# Fitting an antibody to a HipA N-terminal domain

A surface that mixes greasy side chains with charged ones makes competing demands on a binder, which must cover the hydrophobic patches without leaving polar groups cut off from water or partners. The target here, a HipA N-terminal subdomain 1 domain-containing protein from Gammaproteobacteria, posed that problem with leucines and phenylalanines set among acids, bases and amides.

Target sequence: MSEVLAVANVFMSGQLAGQLTRCKTTYTFQYDKDYISNKGIPLSYSLPLQHQTFSNDALFPYFTGLLSEGWLLDLQSKTQHIDKNDAFTLLVKNGHDLAGAITIELSNLPEKIR

Starting antibody Fv: VH: QVQLQESGPGLVKPSETLSLTCTVSGFSVEDNPLHWVRQAPGKGLEWLGVISLMELTSYNTPFTSRLTISVDTSKNQFSLKLSSVTAADTAVYYCARGDDDSLDHWGQGTLVTVSS VL: EIVLTQSPDFQSVTPKEKVTITCRASQSVNNRFHWYQQKPDQSPKLLIKHASTLESGIPSRFSGSGSGTDFTLTINSLEAEDAATYYCQQSTRLPYTFGQGTKLEIK

Predicted structure:
């Protein structure tokens, strides 16, 4: 696994769904095991419920689609001093103002980061 | 040996900025999330905020407009600045290391008194 | 924010007896839940992480149990050195929150 840079908790309707991890060269997403056991709603048809970690060289399109667009994205980028192309940082910074039933919060490093 | 040590002025005047530094050893400030927690005399623990490995910060709601947590990797230190202090900010301030969602190592704490 | 309510607030205990401290969360925290010990004039010390995992160097007389909203810290045979204030803490949701504390004294 690449060096981990940040971890964010992803909540669906107030329940912990999983963790989104930004690594040096990749992004990963892993569903919480209790979320799977309780037959939670999958985040997307491209992110079906599974125990195995999803990995991608870029942020998963589902997550980039949660961001604000147009003038609001420009405003967030300018006022928060975040590059509007830095989707992960924008998600974490605006994690309580996302579309749909999703909230995202910064997490401590998971137990596997040692 | 992992160690954290708070330093800074013990007395701060109302309306001024409380500024503390935590010096760490036994690990790099780049390797773990770093937290500030405070405890008013005779009271319980209050989480103030965290700075993560990418310098992403999160602050407890009452402090979002007054608190800044930052890191200085060249000195292996991180710091707290709390502006516009009042007597209610009198407390022992602890720095702590985050690991696996818990706070596994704490500094010894430093008492900051806000006195007019 | 998630409120953690400990019980009891205070307990005076005879050495070698079993002590239980409970903590109830206002909403589920899964197992992202931890216990700390704070002796007088000292900083807090992590005892148990993730509800039931004993931190290295902590005596085996300490144990934790529970999940979701109801958690228990147990000291199976109290020693004099265990006189301290105990705090629960959740790390599932920001802001992180602590319980109000449970003070144990030795009779």
């Amino acid at each position: 696994m690449s060096e981990v840079l940040a971890v964010a908790n992803v909540f669906m309707s107030g329940q912990l769904a999983g963790q989104l991890t930004r690594c040096k060269t990749t992004y990963t997403f892993q569903y919480d095991k209790d979320y799977i056991s309780n037959k939670g709603i999958p985040l997307s048809y491209s992110l079906p419920l599974q125990h195995q970690t999803f990995s991608n060289d870029a942020l998963f399109p589902y997550f980039t689609g949660l961001l604000s667009e147009g003038w609001l994205l420009d405003l967030q980028s300018k006022t928060q001093h975040i590059d509007k192309n830095d989707a992960f940082t924008l998600l974490v910074k605006n994690g309580h103002d996302l579309a749909g039933a999703i909230t995202i919060e910064l997490s401590n490093l998971p137990e596997k980061i040692r | 040996q992992v160690q954290l040590q708070e330093s800074g002025p013990g007395l701060v005047k109302p309306s001024e900025t409380l500024s503390l530094t935590c010096t760490v050893s036994g690990f790099s400030v780049e390797d773990n999330p770093l937290h500030w927690v405070r405890q008013a005399p005779g009271k319980g623990l209050e989480w103030l905020g965290v700075i993560s490995l990418m310098e992403l910060t999160s602050y407890n709601t009452p402090f979002t407009s007054r608190l800044t947590i930052s890191v200085d990797t060249s000195k292996n230190q991180f710091s707290l600045k709390l502006s516009s202090v009042t007597a209610a900010d009198t407390a022992v301030y602890y720095c702590a290391r985050g690991d696996d969602d818990s706070l596994d190592h704490w500094g010894q704490g430093t008492l900051v008194t806000v006195s007019s | 924010e998630i409120v953690l309510t400990q019980s009891p607030d205070f307990q005076s205990v005879t050495p070698k007896e079993k002590v239980t401290i409970t903590c109830r969360a206002s909403q589920s925290v899964n197992n992202r839940f931890h216990w700390y010990q704070q002796k007088p004039d000292q900083s807090p010390k992590l005892l148990i992480k993730h509800a039931s995992t004993l931190e290295s160097g902590i005596p085996s007389r300490f144990s934790g149990s529970g999940s979701g909203t109801d958690f228990t810290l147990t000291i199976n045979s109290l020693e004099a050195e265990d006189a301290a204030t105990y705090y629960c803490q959740q790390s599932t949701r920001l802001p992180y929150t602590f319980g109000q504390g449970t003070k144990l004294e030795i009779k």

All structures and outcomes were computed, with each change judged from a predicted interface and nothing measured. Each candidate was compared with the template, the best design up to that point. Antibody residues are labelled heavy or light and numbered sequentially along each chain, without a standard antibody scheme.

## Heavy Met54→Asp and light Tyr96→Arg

Together, heavy Met54→Asp and light Tyr96→Arg were predicted to diminish binding. The methionine had rested against target Leu5, Ala6 and Arg22, while the tyrosine hydrogen-bonded to target Asn108. The candidate could not be placed reliably and was dropped. Burying either new charge may have been costly, but their effects could not be separated.

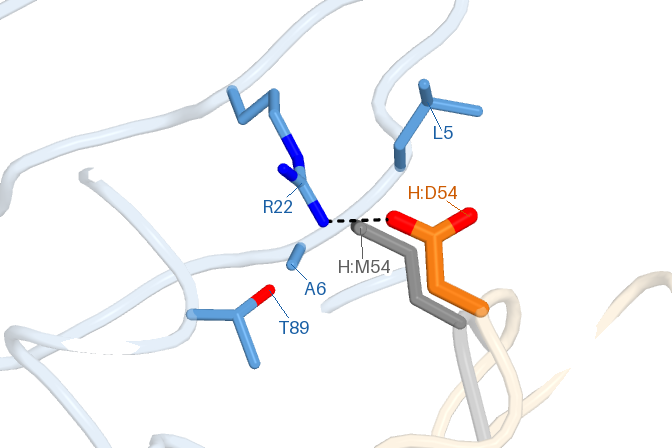
Heavy Met54→Asp, with the old side chain in gray, the new one in orange, and target Leu5, Ala6, Arg22 and Thr89 in blue. These views use one predicted model apiece and draw its polar contacts as dashes; the text counts only contacts that most of the models share.

## Heavy Leu56→Gly and Thr57→Ile

Pairing heavy Leu56→Gly with heavy Thr57→Ile was predicted to be very harmful. In the template, the leucine lay against target Thr89 and Leu106, and the threonine only grazed target Lys93. No dependable binding geometry emerged. Glycine would remove hydrophobic bulk and loosen CDR-H2, a plausible cause, though the isoleucine may have contributed.

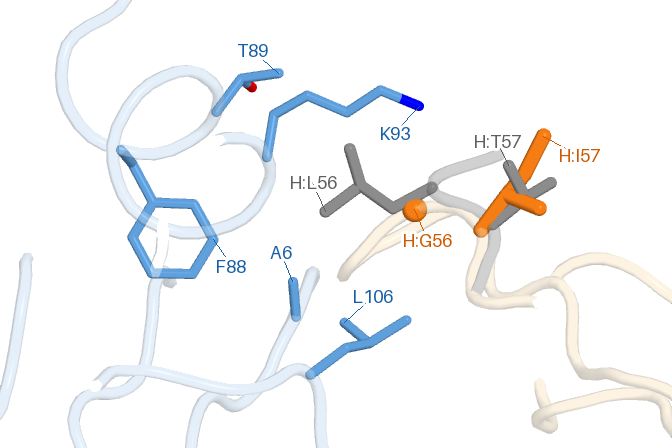
Heavy Leu56→Gly and Thr57→Ile laid onto the template's pose, near target Phe88, Thr89, Lys93 and Leu106.

## Heavy Asn32→Asp

Heavy Asn32→Asp was predicted to boost binding, and this candidate became the template. Where asparagine had merely brushed target Leu109, aspartate formed a salt bridge with target Lys112. The similarly sized side chain probably helped by answering that positive charge. Elsewhere, heavy Asp31 and Ser102 gained backbone hydrogen bonds to target Lys112 and Asn108, respectively, and heavy Leu56 reached target Val92.

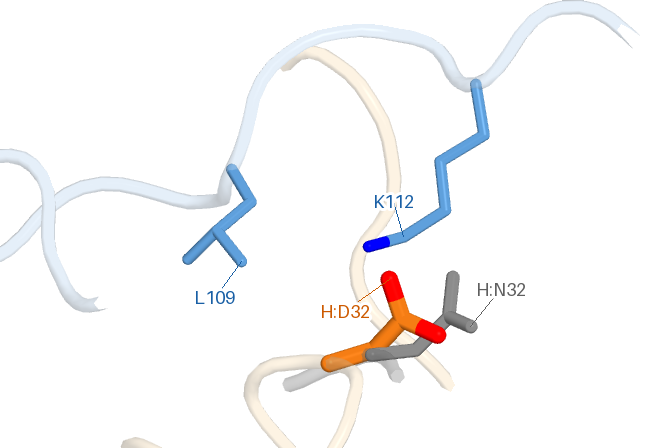
Heavy Asn32→Asp beside target Leu109 and Lys112.

## Light Leu94→Pro

Predicted binding diminished sharply with light Leu94→Pro. This CDR-L3 leucine had nestled against target Glu105 and Leu106, with its backbone hydrogen-bonded to the glutamate. Proline lacks a backbone NH and restricts loop shape, so it could have disrupted both the bond and the packing, although the modelled complex was too uncertain to show this.

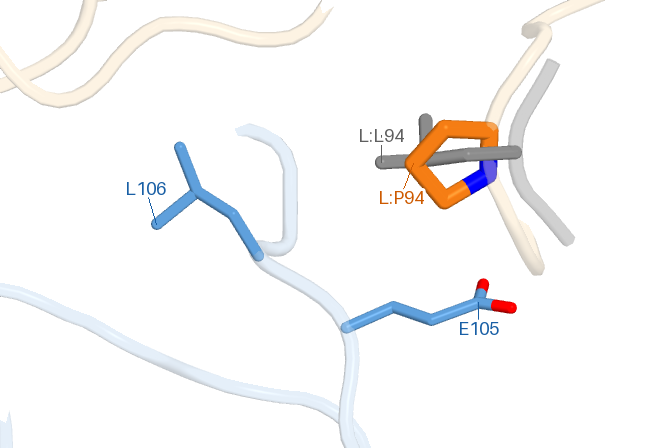
Light Leu94→Pro with target Glu105 and Leu106.

## Light Ser91→Thr

The light Ser91→Thr change was predicted to be strongly harmful. Serine had made only glancing contact with target Asn9, and the threonine candidate had no trustworthy placement. The contacts did not explain why an added methyl group cost so much.

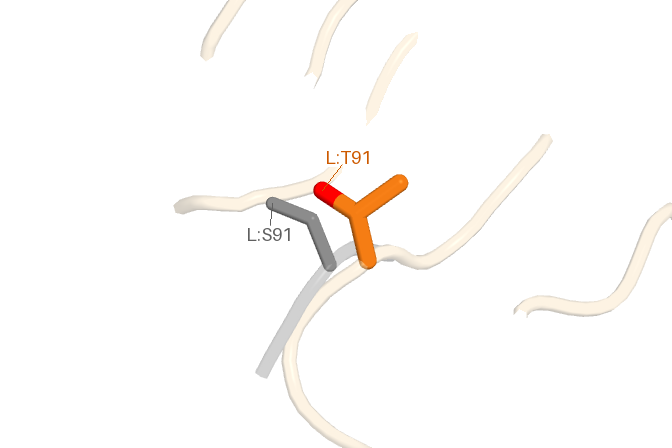
Light Ser91→Thr, with no target residue close enough to be drawn.

## Light Ser91→Arg

At the same position, light Ser91→Arg was predicted to diminish binding greatly, so serine stayed. Again the arrangement of the complex was unclear. Since the serine hardly touched target Asn9, yet both a small and a large increase in size fared badly, it may have occupied a cramped spot that supported the shape of CDR-L3.

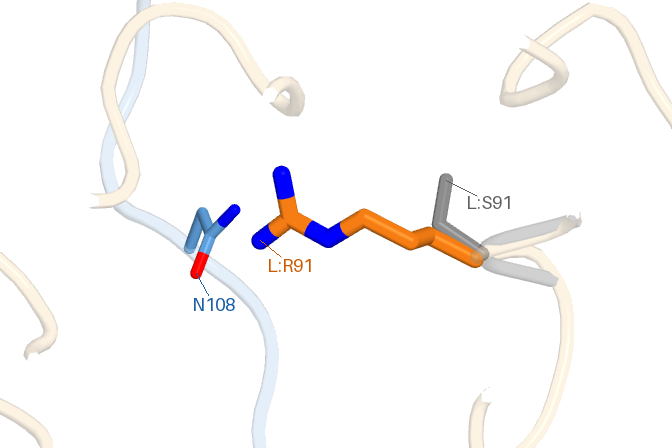
Light Ser91→Arg superimposed on the template's pose, near target Asn108.

## Light Thr92→Ile

Light Thr92→Ile was predicted to be helpful and was carried forward. In the template, threonine only skimmed target Asn9, Phe11 and Glu105, whereas isoleucine settled against target Leu16. Isoleucine keeps threonine's branched shape but replaces the hydroxyl with hydrocarbon, which likely suited this hydrophobic patch. The gain came even though light Asn30 lost its hydrogen bond to target Asp34 and light Arg32 lost its packing against target Leu16.

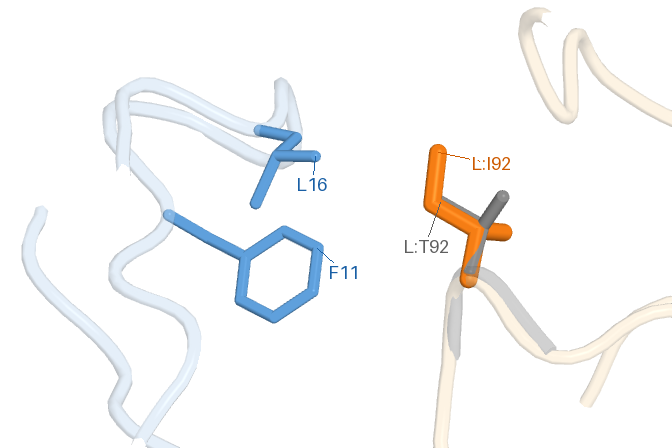
Light Thr92→Ile next to target Phe11 and Leu16.

## Heavy Leu53→Pro

Heavy Leu53→Pro was predicted to be harmless but no real help, leaving the template unchanged. Leucine had contacted target Leu5 and Leu109, and proline kept only the latter. Either the lost contact mattered little, or a stiffer loop made up for it.

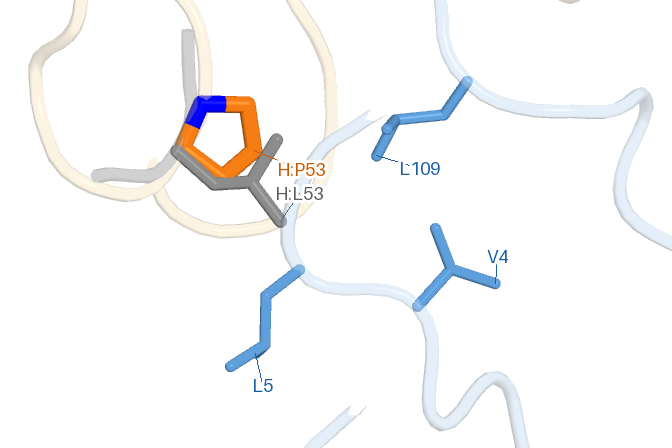
Heavy Leu53→Pro among target Val4, Leu5 and Leu109.

## Heavy Asp32→Asn and Leu53→Pro

Combining the reversal heavy Asp32→Asn with heavy Leu53→Pro was predicted to boost binding greatly, and both changes entered the template. The aspartate's salt bridges, by then to target Lys112 and Arg114, gave way to a faint contact with target Leu109. Proline kept the leucine's contact with target Leu5 but not with Leu109.

The neighbouring CDR-H2 residues engaged more closely. Heavy Met54 gained a backbone-to-backbone hydrogen bond with target Leu5, heavy Ser52 met target Ala6, and heavy Leu56 met target Phe88. Heavy Asp31 and His35 lost hydrogen bonds, but heavy Arg97 no longer sat near the like-charged target Arg114.

Proline alone had been neutral, and aspartate had earlier outranked asparagine, so the benefit appeared to depend on context. Perhaps releasing the salt bridges let the proline-containing loop sit better against the target's strand.

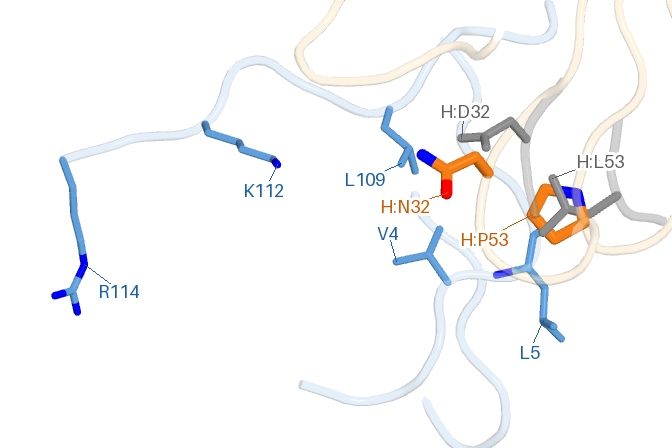
Heavy Leu53→Pro and Asp32→Asn with target Val4, Leu5, Leu109, Lys112 and Arg114.

## Light Ile92→Arg

Light Ile92→Arg was predicted to do serious harm. Isoleucine had covered target Leu16 while its backbone hydrogen-bonded to target Asn9, and the arginine's contacts could not be assigned with confidence. A long, charged side chain probably fitted this patch less well than compact threonine or hydrophobic isoleucine.

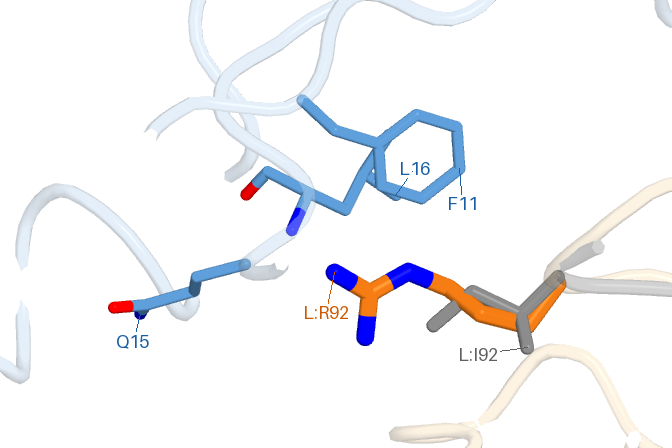
Light Ile92→Arg laid onto the template's pose, beside target Phe11, Gln15 and Leu16.

## Heavy Pro53→Thr and Asp100→Leu

A candidate carrying heavy Pro53→Thr and heavy Asp100→Leu had greatly diminished predicted binding. Proline had leaned on target Leu5, while the aspartate lay against target Lys112 and hydrogen-bonded to its backbone. The new complex was poorly defined. Leucine's side chain cannot make that bond and may have been ill suited to the charged target loop, but neither change was tried alone.

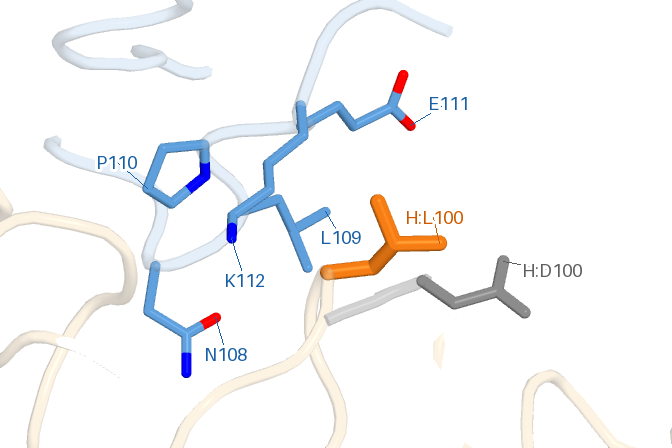
Heavy Asp100→Leu along target Asn108, Leu109, Pro110, Glu111 and Lys112.

## Heavy Pro53→Met

With heavy Pro53→Met, predicted binding stayed about the same, and proline was retained. Methionine kept the contact with target Leu5, added a backbone-to-backbone hydrogen bond to it, and reached target Val4 and Leu109. Meanwhile, heavy Leu56 exchanged target Phe88 and Thr89 for Lys93. Gains at one part of the loop may have been offset at another.

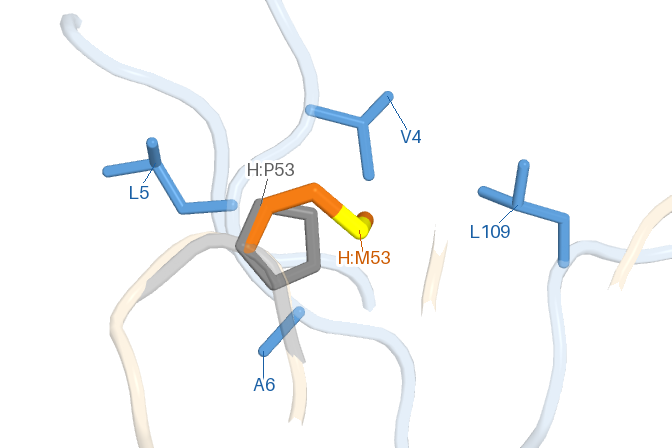
Heavy Pro53→Met near target Val4, Leu5, Ala6 and Leu109.

## Light Asn31→Ser

Light Asn31→Ser was predicted to be essentially neutral and was not adopted. Asparagine's hydrogen bond to target Glu111 disappeared, and serine made only marginal contact with target Asp34. The bond may have been worth little, as is common where water can take a partner's place.

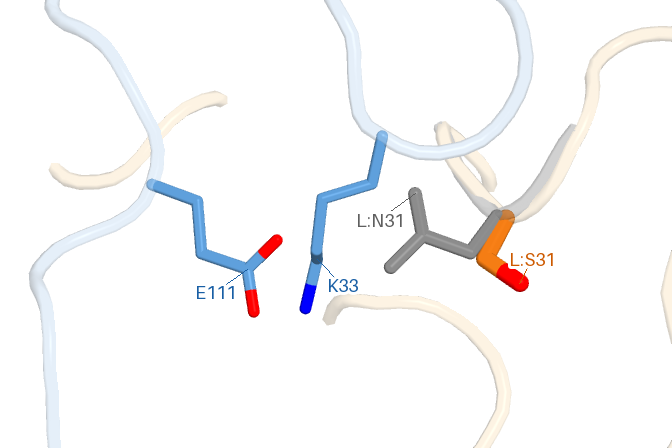
Light Asn31→Ser with target Lys33 and Glu111.

## Light Asn30→Gly

Removing a side chain through light Asn30→Gly was predicted to be harmless, though it offered no gain over the template. Asparagine had rested on target Asp34, which glycine scarcely reached. That packing apparently contributed little.

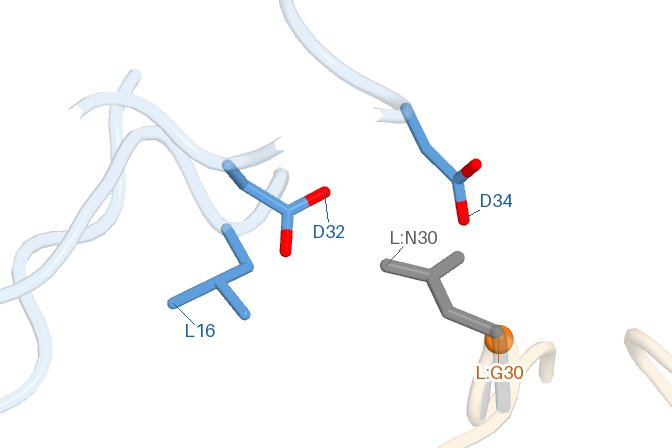
Light Asn30→Gly near target Leu16, Asp32 and Asp34.

## Light Arg32→Phe

Light Arg32→Phe was predicted to diminish binding severely. The change traded a salt bridge with target Asp32 for packing against target Leu16, plausibly leaving the acid without a partner. Heavy-chain contacts shifted too: heavy Ser52 and Ser58 lost packing, and heavy Asp99 lost its backbone hydrogen bond to target Asn108. Heavy His35 and Asp100 gained hydrogen bonds, but the latter came close to the like-charged target Glu111.

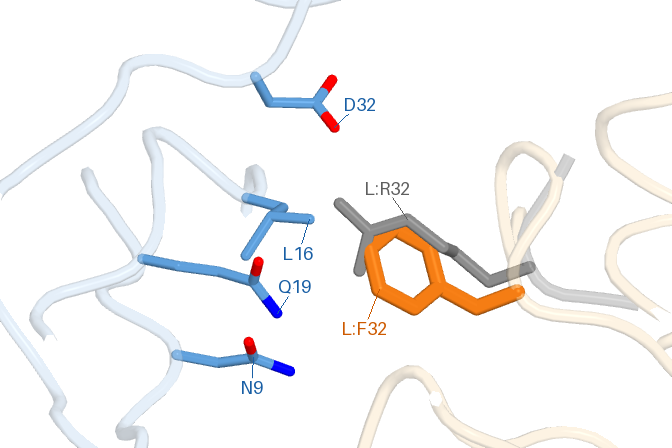
Light Arg32→Phe among target Asn9, Leu16, Gln19 and Asp32.

## The best design: heavy Leu53→Pro and light Thr92→Ile

The top-ranked candidate was the one made by combining heavy Asp32→Asn with Leu53→Pro, and it was predicted to bind far better than the start, with a confidently modelled interface. Because heavy position 32 had returned to asparagine, only heavy Pro53 and light Ile92 differed from the starting antibody.

Final sequence: VH: QVQLQESGPGLVKPSETLSLTCTVSGFSVEDNPLHWVRQAPGKGLEWLGVISPMELTSYNTPFTSRLTISVDTSKNQFSLKLSSVTAADTAVYYCARGDDDSLDHWGQGTLVTVSS VL: EIVLTQSPDFQSVTPKEKVTITCRASQSVNNRFHWYQQKPDQSPKLLIKHASTLESGIPSRFSGSGSGTDFTLTINSLEAEDAATYYCQQSIRLPYTFGQGTKLEIK

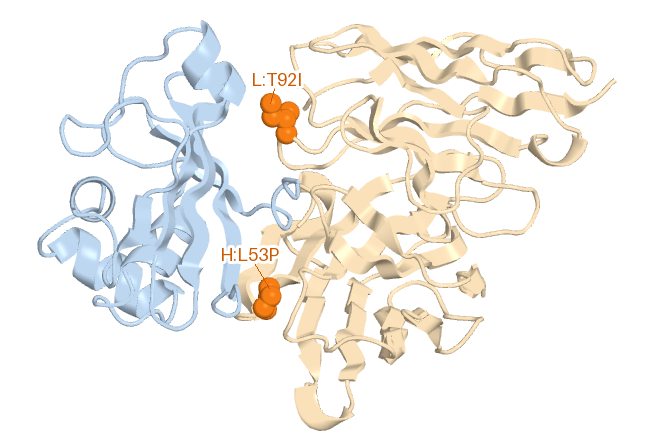
The whole final complex, with the target in pale blue, the antibody in pale orange, and side chains that differ from the start as orange spheres.

## What this target wants from a binder

The predictions favored hydrophobic side chains over the target's strands and adjoining helix. Heavy Met54 and Leu56 covered the region around target Leu5, Phe88 and Leu106, although their replacements were tested only alongside other changes. Light Ile92 met target Leu16, and light Leu94 supplied both packing and a backbone hydrogen bond at target Glu105. Heavy position 53 accepted leucine, proline or methionine, and the best design paired proline there with a neutral heavy Asn32.

Around those patches, the favored design had specific polar partners: light Arg32 for target Asp32, and heavy Asp99 through Ser102, with light Tyr96, for the target loop from Asn108 to Lys112. Light positions 30 and 31 tolerated smaller residues.

The predictions argued against enlarging light Ser91, placing proline at light 94, putting arginine at light 92, or trading light Arg32 for phenylalanine. More tentatively, they disfavored stripping hydrophobic bulk from heavy 54 and 56 or the acid from heavy 100. An added salt bridge or packing contact was best judged by how the rest of the interface settled around it.